The starting design is a 119-residue nanobody that lays all three CDR loops against ribosomal RNA-processing protein 40 from Diversisporales. Every structure and outcome here is computed, not measured.

Target: MKPTKSTERTRLKVVLPGDTVSLEVTTPGITLGPGLIQAGEFITCTKAGVLVCSGSTYWIETDQKRYIPETGEHVVGRISGKGGEFYRVDVGSAHQAILPFLAFENATKKNRPNFNIGDLIYARVSLANKDMDPELQCFNPTNNKAEGFGKLEGGMVLKCSLRYCQRLLTQETDICKLLGQKLQFELSIGMNGRVWLSSDTIKHISLVYNALKQAETLNNNECKTLVSKLVV

Starting design: QVKLEESGGGLVQAGRSLRLSCAASEHTFSVPLMGWFRQAPGKERESVAVIRFSGRYISYADSVKGRFTISRDNAKKTLYLQMNSLKPEDTAVYYCAAKWYNSDDWDSWGQGTQVTVSS

Backbone model:
């Protein structure tokens, strides 16, 4: 019999990928759910989130809402698999997206893109509905040019709320304008709560990353103060 | 919003060169994409060249490949178009444009600069 009543889960602590977790309370054995792996004698987190348990089962709950793809939205994705004629891409949606090999500028059966598992990509949602895996493309459909879609190399990815990404895209927040007066940097903003950023030096990447992260909870006056204190 | 101002247009003989400049004023030059477009009389505006902030992506229209070179100087907040071996068919108003967030549409446009190539 599968119980229909929820067993209350216990929230233990916030974790990051790579964190080692000591699970001291269970004998007999522990069941590891999503986000946890056993590495020898240690249990390691593979996801950011909140470590939770129910009974002897432990897993990671993510803090963010799942992204729901809509046609025309731009996303920052990670190549997660490779099929016969397509890549599978993690964009943070319920189902992994499909990215056809021909969905690139100048792609042909003989001239295919070359991506590895784990590569970052900036793409546009070409087809989304509830009955199918979302489909992506790496070109602007109005002129068939890449125009910034494709592989993202170097830089860093900031994960943030879906609402914050919307504020960045619509310029509701002044943070990018303010930062740009002091630093040079590049963004690729995904509607899926992922912002890729790059700059000339690791120092500048770190300054932009930290400022963008802090600004998520700030109004524009507070953003002005934050940026005025930056030492470049 | 990025304000863009083109310069460097003018009248030039076929076979000669011009260099267009586009200054980004009042705002950051940290936009991910910039480009040059052109519109000849009676024709639709067309993409000439596009460049990412990093310089890793550059695209040219087929009609200008090998003759035109796009570049950007991020420190000077300036976009350039070096136009060599000009032809009368290159006569057009040239526009600088920018995409701040990689939308489907280009977000910011300059007012344009006239390039006229005489035989």
């Amino acid at each position: 019999m599968k119980p229909t009543k929820s067993t209350e889960r216990t929230r233990l602590k916030v974790v990051l990928p790579g964190d080692t977790v000591s699970l001291e309370v269970t004998t007999p054995g522990i069941t590891l759910g999503p986000g946890l792996i056993q590495a020898g004698e240690f249990i390691t987190c593979t996801k950011a989130g909140v470590l939770v348990c129910s009974g002897s089962t432990y897993w990671i709950e993510t803090d963010q809402k799942r992204y729901i793809p809509e046609t025309g939205e731009h996303v920052v994705g990670r190549i997660s698999g490779k099929g016969g004629e397509f890549y599978r891409v993690d964009v943070g949606s319920a189902h992994q997206a499909i990215l056809p090999f021909l969905a690139f500028e100048n792609a042909t059966k003989k001239n295919r893109p070359n991506f590895n598992i784990g590569d970052l990509i900036y793409a546009r949602v070409s087809l989304a509905n509830k009955d199918m895996d979302p489909e992506l493309q790496c070109f602007n459909p109005t002129n068939n040019k890449a125009e910034g879609f494709g592989k993202l190399e170097g830089g860093m990815v900031l994960k943030c709320s879906l609402r914050y990404c919307q504020r960045l895209l619509t310029q509701e927040t002044d943070i990018c304008k303010l930062l740009g007066q002091k630093l040079q940097f590049e963004l690729s903003i995904g509607m899926n709560g992922r912002v890729w950023l790059s700059s000339d030096t690791i120092k500048h990447i770190s300054l932009v990353y930290n400022a963008l992260k802090q600004a998520e909870t700030l109004n524009n006056n507070e953003c002005k103060t934050l940026v005025s204190k930056l030492v470049v | 919003q990025v304000k863009l101002e083109e310069s460097g247009g003018g009248l030039v003989q076929a076979g000669r060169s011009l260099r267009l400049s586009c200054a980004a004023s009042e705002h950051t030059f940290s936009v991910p994409l910039m480009g040059w477009f052109r519109q000849a009389p009676g024709k639709e505006r067309e993409s000439v060249a596009v460049i990412r902030f990093s310089g890793r992506y550059i695209s040219y229209a087929d009609s200008v490949k090998g003759r035109f070179t796009i570049s950007r100087d991020n420190a000077k907040k300036t976009l350039y178009l070096q136009m060599n071996s000009l032809k009368p068919e290159d006569t057009a108003v040239y526009y600088c444009a920018a995409k701040w967030y990689n939308s489907d549409d280009w977000d910011s446009w300059g007012q344009g600069t006239q390039v006229t190539v005489s035989s």

Numbering is sequential along each chain, with no antibody scheme. CDR1 lies near target Gly180 and Phe185, CDR2 spans target Glu147 and Glu186, and CDR3 forms salt bridges with target Glu147 and Arg124. Each design edits the baseline, the best sequence so far. Contacts run from a binder residue to its target partners.

Design 1 combines Y57L and N102S. Tyr57 hydrogen-bonds to target Glu105 and the Glu147 backbone, while Asn102 rests against Tyr122. Predicted binding is diminished by these edits. No reliable pose emerges, though leucine's lack of a ring and hydroxyl may contribute.

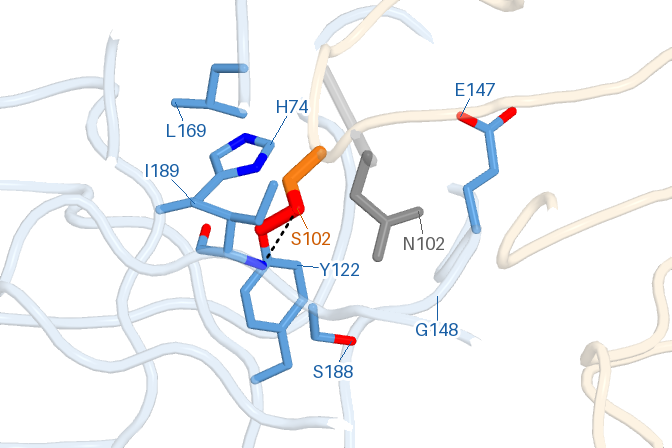
N102S near target His74, Tyr122 and Ile189, with the old side chain gray, the new one orange and the target blue. Throughout, dashed lines are the polar contacts of just the one model drawn; the text counts only contacts that most of the models share.

Design 2 makes S30D, R52S and F53L. Ser30 and Phe53 both touch target Phe185, and Arg52 bonds to Glu186, Ser188 and the Gly148 backbone. What these edits do to modelled binding is strengthen it, and they enter the baseline. The pose shifts: Asp30 grazes target Cys176 and Lys177, Ser52 brushes Glu186, and Leu53 leans on it. Binder Arg56 takes over the Glu186 salt bridge and Gly148 bond, and Ser54 adds a hydrogen bond to Glu186. Smaller side chains may let CDR2 settle around this glutamate.

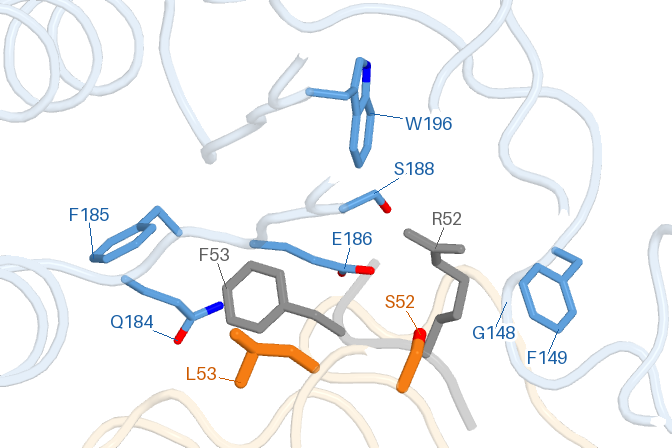
R52S and F53L near target Gly148, Phe185 and Glu186.

Design 3 applies S52K and L53S, both at residues touching target Glu186. Under these edits, predicted affinity moves downward. Lys52 pairs with Glu186 and the Ser53 backbone bonds to Gln184, but Arg56 loses its salt bridge. The lysine may compete for the same carboxylate.

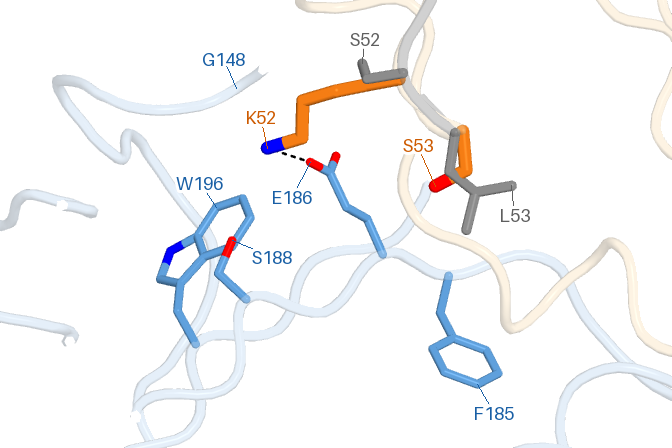
S52K and L53S near target Gly148 and Glu186.

Design 4 carries G55Y, Y57L and D104E. Gly55 skims target Glu186, Tyr57 covers Ala146 through Gly148, and Asp104 pairs with Arg124. I'd call this set a heavy loser for predicted binding. The binder cannot be placed with confidence, so crowding at the former glycine is only one possible cause.

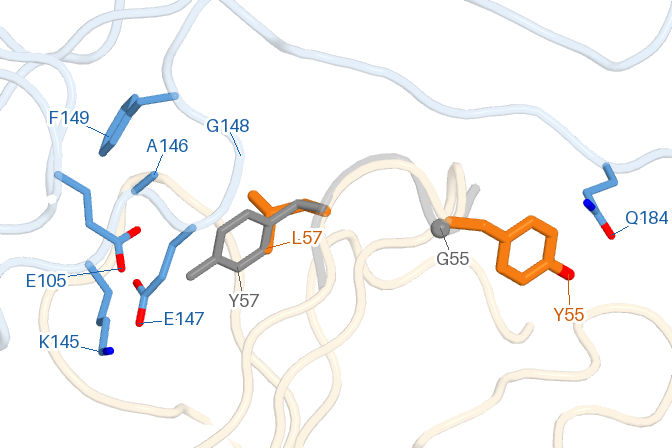
Y57L and G55Y laid onto the baseline pose, near target Ala146, Glu147 and Gly148.

Design 5 joins R56Y and Y57I. Arg56 engages target Gly148, Glu186, Ser188 and Trp196, and Tyr57 bonds to the Glu147 backbone. Given these edits, the model expects greatly diminished binding. The pose is uncertain, but tyrosine cannot supply the charge that suits Glu186.

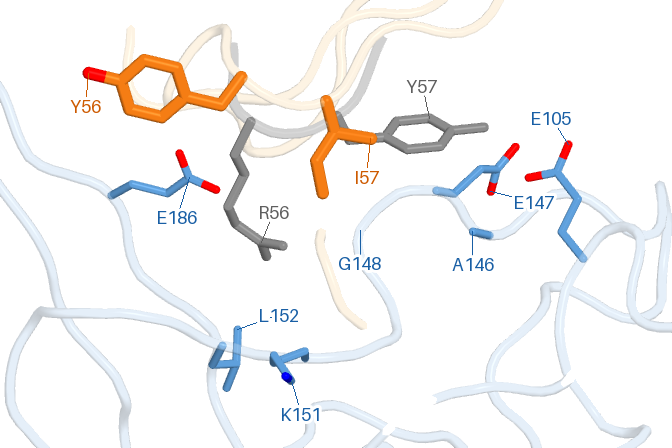
R56Y and Y57I laid onto the baseline pose, near target Glu147 and Glu186.

Design 6 examines Y57A, W100F and N102S. Tyr57 lies over target Glu147, Trp100 bonds to the Leu169 backbone, and Asn102 bonds to Tyr122 and the Ile189 backbone. Computed binding is sharply reduced, and no dependable pose results. Lost hydrogen bonds may matter, since alanine and phenylalanine have no side-chain donor.

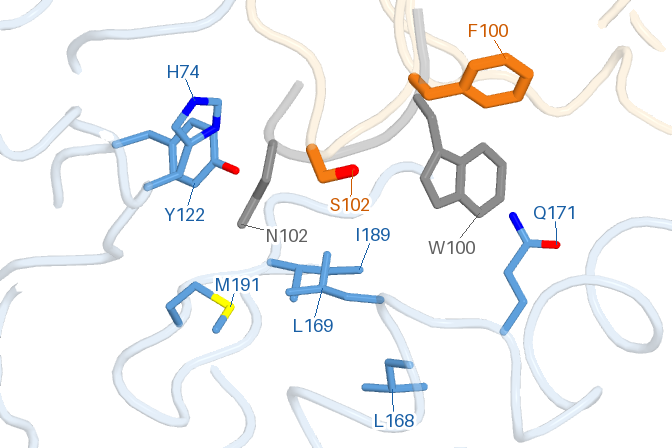
N102S and W100F near target Tyr122, Leu169 and Gln171.

Design 7 makes L33K, W100Y and N102M. Leu33 touches target Glu147, Trp100 meets Gln171, and Asn102 sits against His74 and Leu169. What the trio does to predicted binding is weaken it severely. Without a trustworthy pose the cause stays open, although methionine cannot reproduce asparagine's hydrogen bonds.

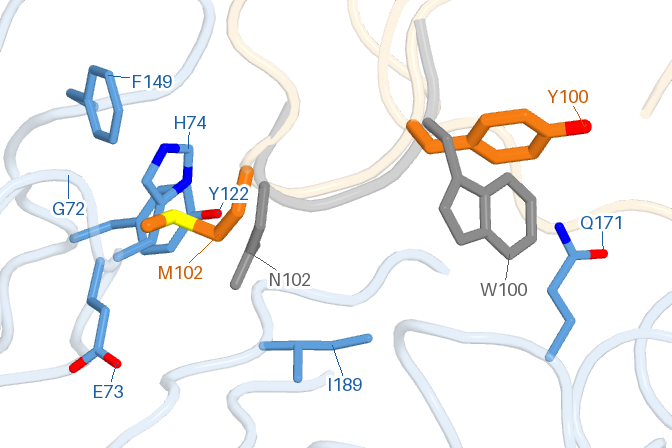
N102M and W100Y laid onto the baseline pose, near target His74, Tyr122 and Gln171.

Design 8 introduces F29S, K99R and D104T. Phe29 rests on target Gly180 and Phe185, Lys99 pairs with Glu147, and Asp104 holds Arg124 and Asn140. Under these edits, modelled affinity moves far downward. Ser29 bonds to the Gly180 backbone and Arg99 keeps its salt bridge, but Thr104 makes no lasting contact. Losing the Arg124 pairing, the aromatic ring or both is probably costly.

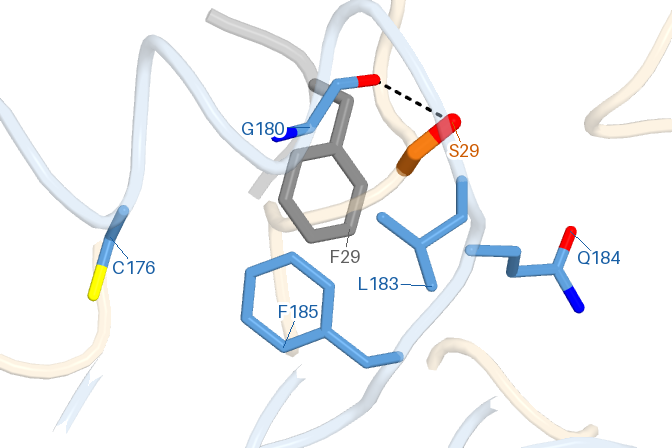
F29S near target Gly180, Gln184 and Phe185.

Design 9 tries R56K and N102D. Arg56 bonds to target Gly148, Glu186 and Ser188, and Asn102 to Tyr122 and Ile189. I'd call the pair a loser by a wide margin for predicted binding. No convincing pose is found. Similar residues may still differ too much: lysine offers fewer hydrogen bonds than arginine, and aspartate cannot donate one to a backbone carbonyl.

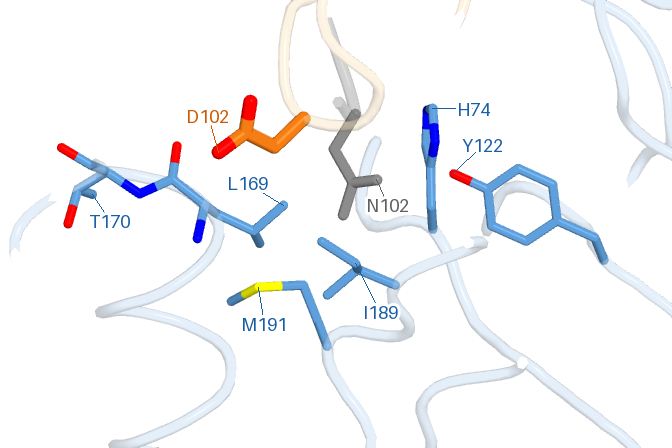
N102D laid onto the baseline pose, near target His74, Tyr122 and Ile189.

Design 10 makes D30T and Y57R. Asp30 grazes target Cys176 and Lys177, and Tyr57 covers Ala146 through Gly148. Given these edits, the model expects much poorer binding. Thr30 makes only glancing contacts, while Arg57 bonds to the Gly148 backbone and Arg56 loses both that bond and its salt bridge. The new arginine seems to displace its neighbor.

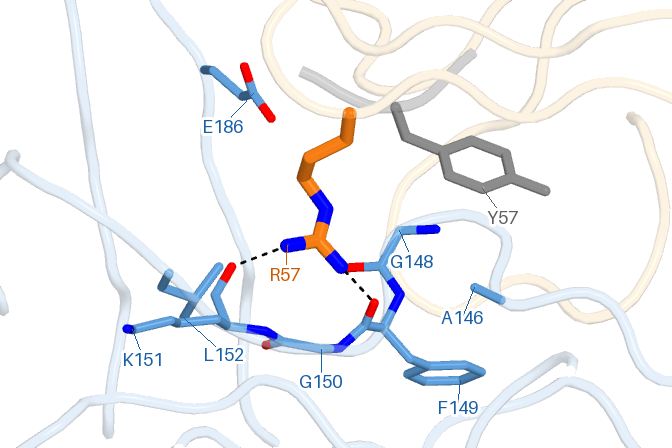
Y57R near target Ala146, Gly148 and Glu186.

Design 11 examines F29Y, S52N and S54H. Phe29 touches target Gly180 and Phe185, and both serines meet Glu186. Predicted binding is diminished. In a shifted pose, Tyr29 lies against Cys176 and Phe185, Asn52 disengages, and His54 retains a hydrogen bond to Glu186. Binder Tyr57 and Trp100 gain contacts, but these apparently do not repay the loss of Arg56's polar bonds.

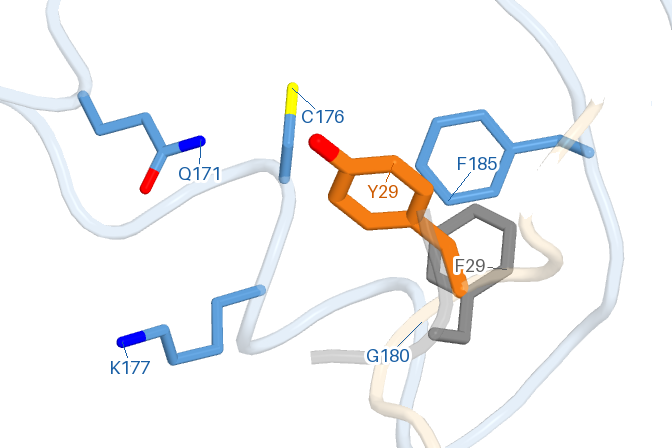
F29Y near target Cys176, Gly180 and Phe185.

Design 12 combines L33A, S52R and W100Y. Leu33 touches target Glu147, Ser52 brushes Glu186, and Trp100 engages Leu169 and Gln171. What these edits do to computed binding is weaken it greatly. Arg52 regains Glu186 and Ser188, but Arg56 loses Ser188, Ala33 falls out of contact, and Tyr100 only skims Gln171. The restored arginine seems unable to offset those losses.

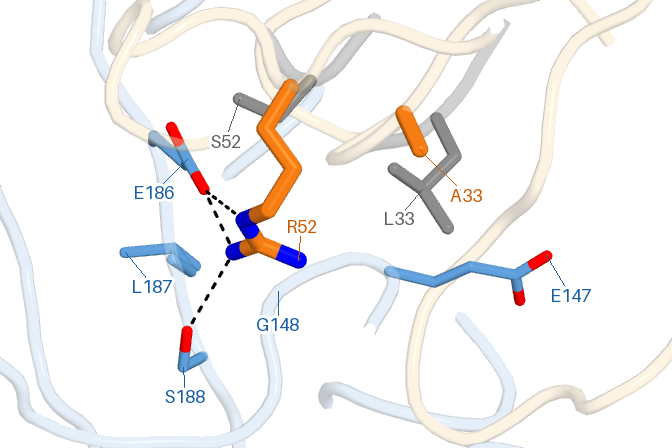
S52R and L33A near target Glu147, Glu186 and Ser188.

Design 13 applies T28D and L33N. Thr28 rests against target Lys177, and Leu33 against Glu147. Under these edits, predicted affinity drops steeply. Asp28 gains a salt bridge to Lys177 and CDR3 adds hydrogen bonds, while Asn33 scarcely reaches Glu147. The contacts explain the drop poorly, though every design replacing Leu33 has fared badly.

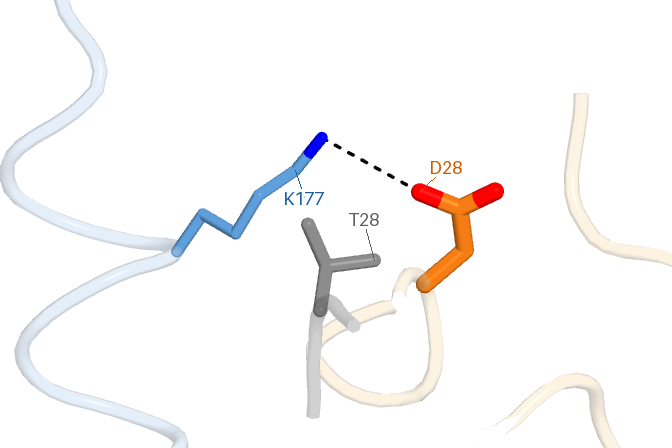
T28D beside target Lys177.

Design 14 carries L33A, S52Y and L53W. Leu33 meets target Glu147, while Ser52 and Leu53 adjoin Glu186. I'd call this set a major loser for modelled binding. Tyr52 and Trp53 bond to the Glu147 and Phe185 backbones respectively, but Ala33 disengages, Arg56 leaves Trp196, and Tyr57 loses its Glu147 bond. The added bulk may unsettle CDR2.

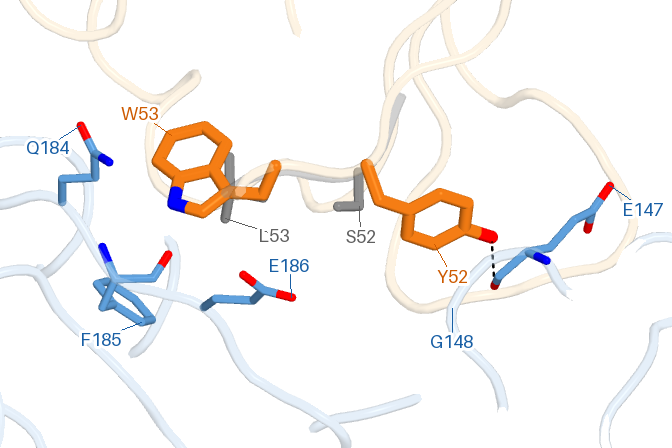
L53W and S52Y near target Glu147, Phe185 and Glu186.

Design 15 makes L53W, R56G and K99G. Leu53 leans on target Glu186, Arg56 pairs with it, and Lys99 pairs with Glu147. Given these edits, the model expects far weaker binding. The pose is unresolved, plausibly because both glutamates lose their positive partners.

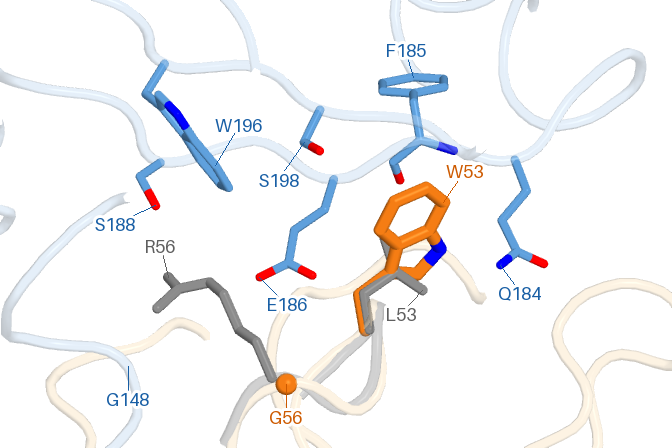
R56G and L53W laid onto the baseline pose, near target Glu186, Ser188 and Trp196.

Design 16 examines V31I and D107S. Neither Val31 nor Asp107 touches the target consistently. Predicted binding is enhanced, and both edits join the baseline. The new residues also make no steady contact. Elsewhere, His27 replaces Thr28 against target Lys177, Phe29 reaches Gln181, and Asn102 trades its Tyr122 bond and His74 packing for a bond to the His74 backbone. An indirect effect on loop shape is possible, but the contacts do not establish one.

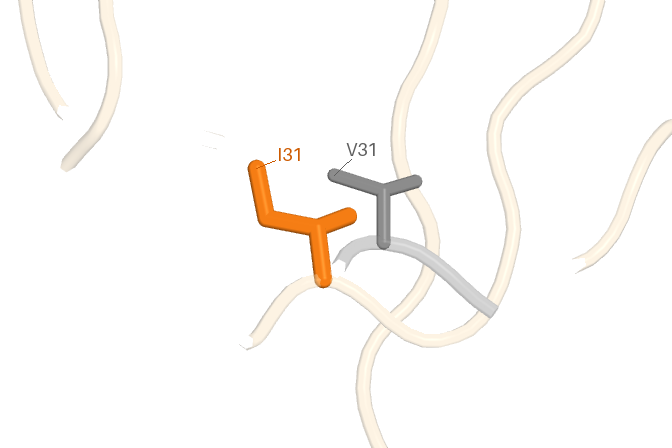
V31I, with no target residue close enough to draw.

Design 17 tries P32G and D105E. Pro32 has no stable target contact, and Asp105 brushes target Thr142. What the pair does to predicted binding is weaken it. Neither new residue engages the target. Leu53 gains Phe185 and Asn102 settles against His74 again, but Phe29 loses Gln181. Glycine may loosen a loop that proline had restrained.

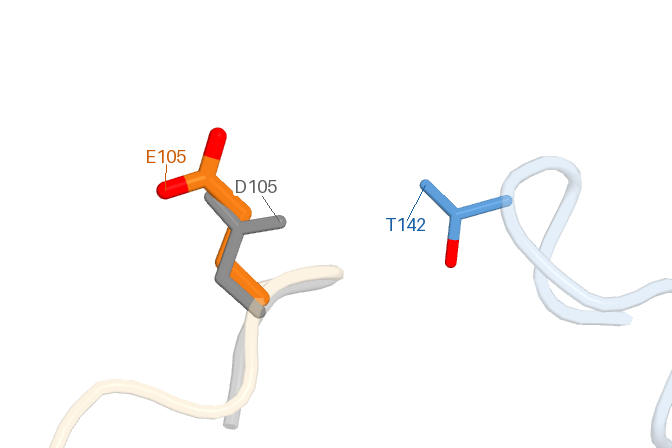
D105E near target Thr142.

The best overall is design 16, which carries S30D, V31I, R52S, F53L and D107S. It is predicted to bind far better than the start, with a confidently modelled interface.

Final design: QVKLEESGGGLVQAGRSLRLSCAASEHTFDIPLMGWFRQAPGKERESVAVISLSGRYISYADSVKGRFTISRDNAKKTLYLQMNSLKPEDTAVYYCAAKWYNSDDWSSWGQGTQVTVSS

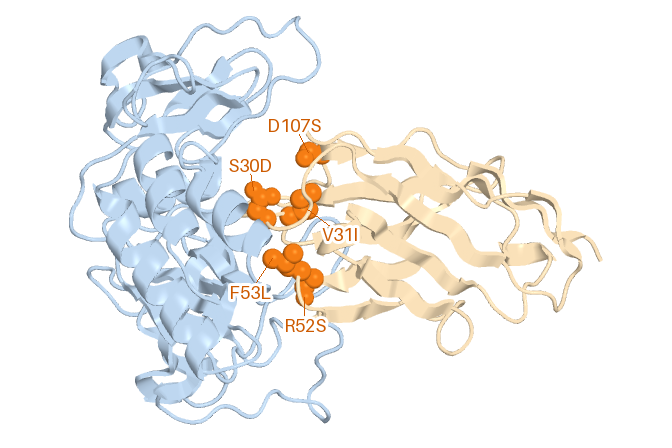
The final complex, with the target pale blue, the binder pale orange and the side chains that differ from the start as orange spheres.

The predictions favor a binder organized around target Glu186 and Glu147. At Glu186 they favor Arg56, supported by small hydrogen-bonding serines at 52 and 54 and by Leu53. At Glu147 they favor the charge of Lys99, with Leu33, Tyr57 and Trp106 fitted around it. In CDR3, the rings of Trp100 and Tyr101 meet target Gln171 and Ile189, the neutral amide of Asn102 sits by His74, and acidic Asp104 answers Arg124. In CDR1, aromatic Phe29 covers the target helix at Gly180.

Because all edits came in groups, these preferences are inferences. The predictions disfavor larger residues at binder position 52, rival positive charges near Arg56, and replacement of Leu33, Arg56, Tyr57, Trp100, Asn102 or Asp104, even by similar side chains.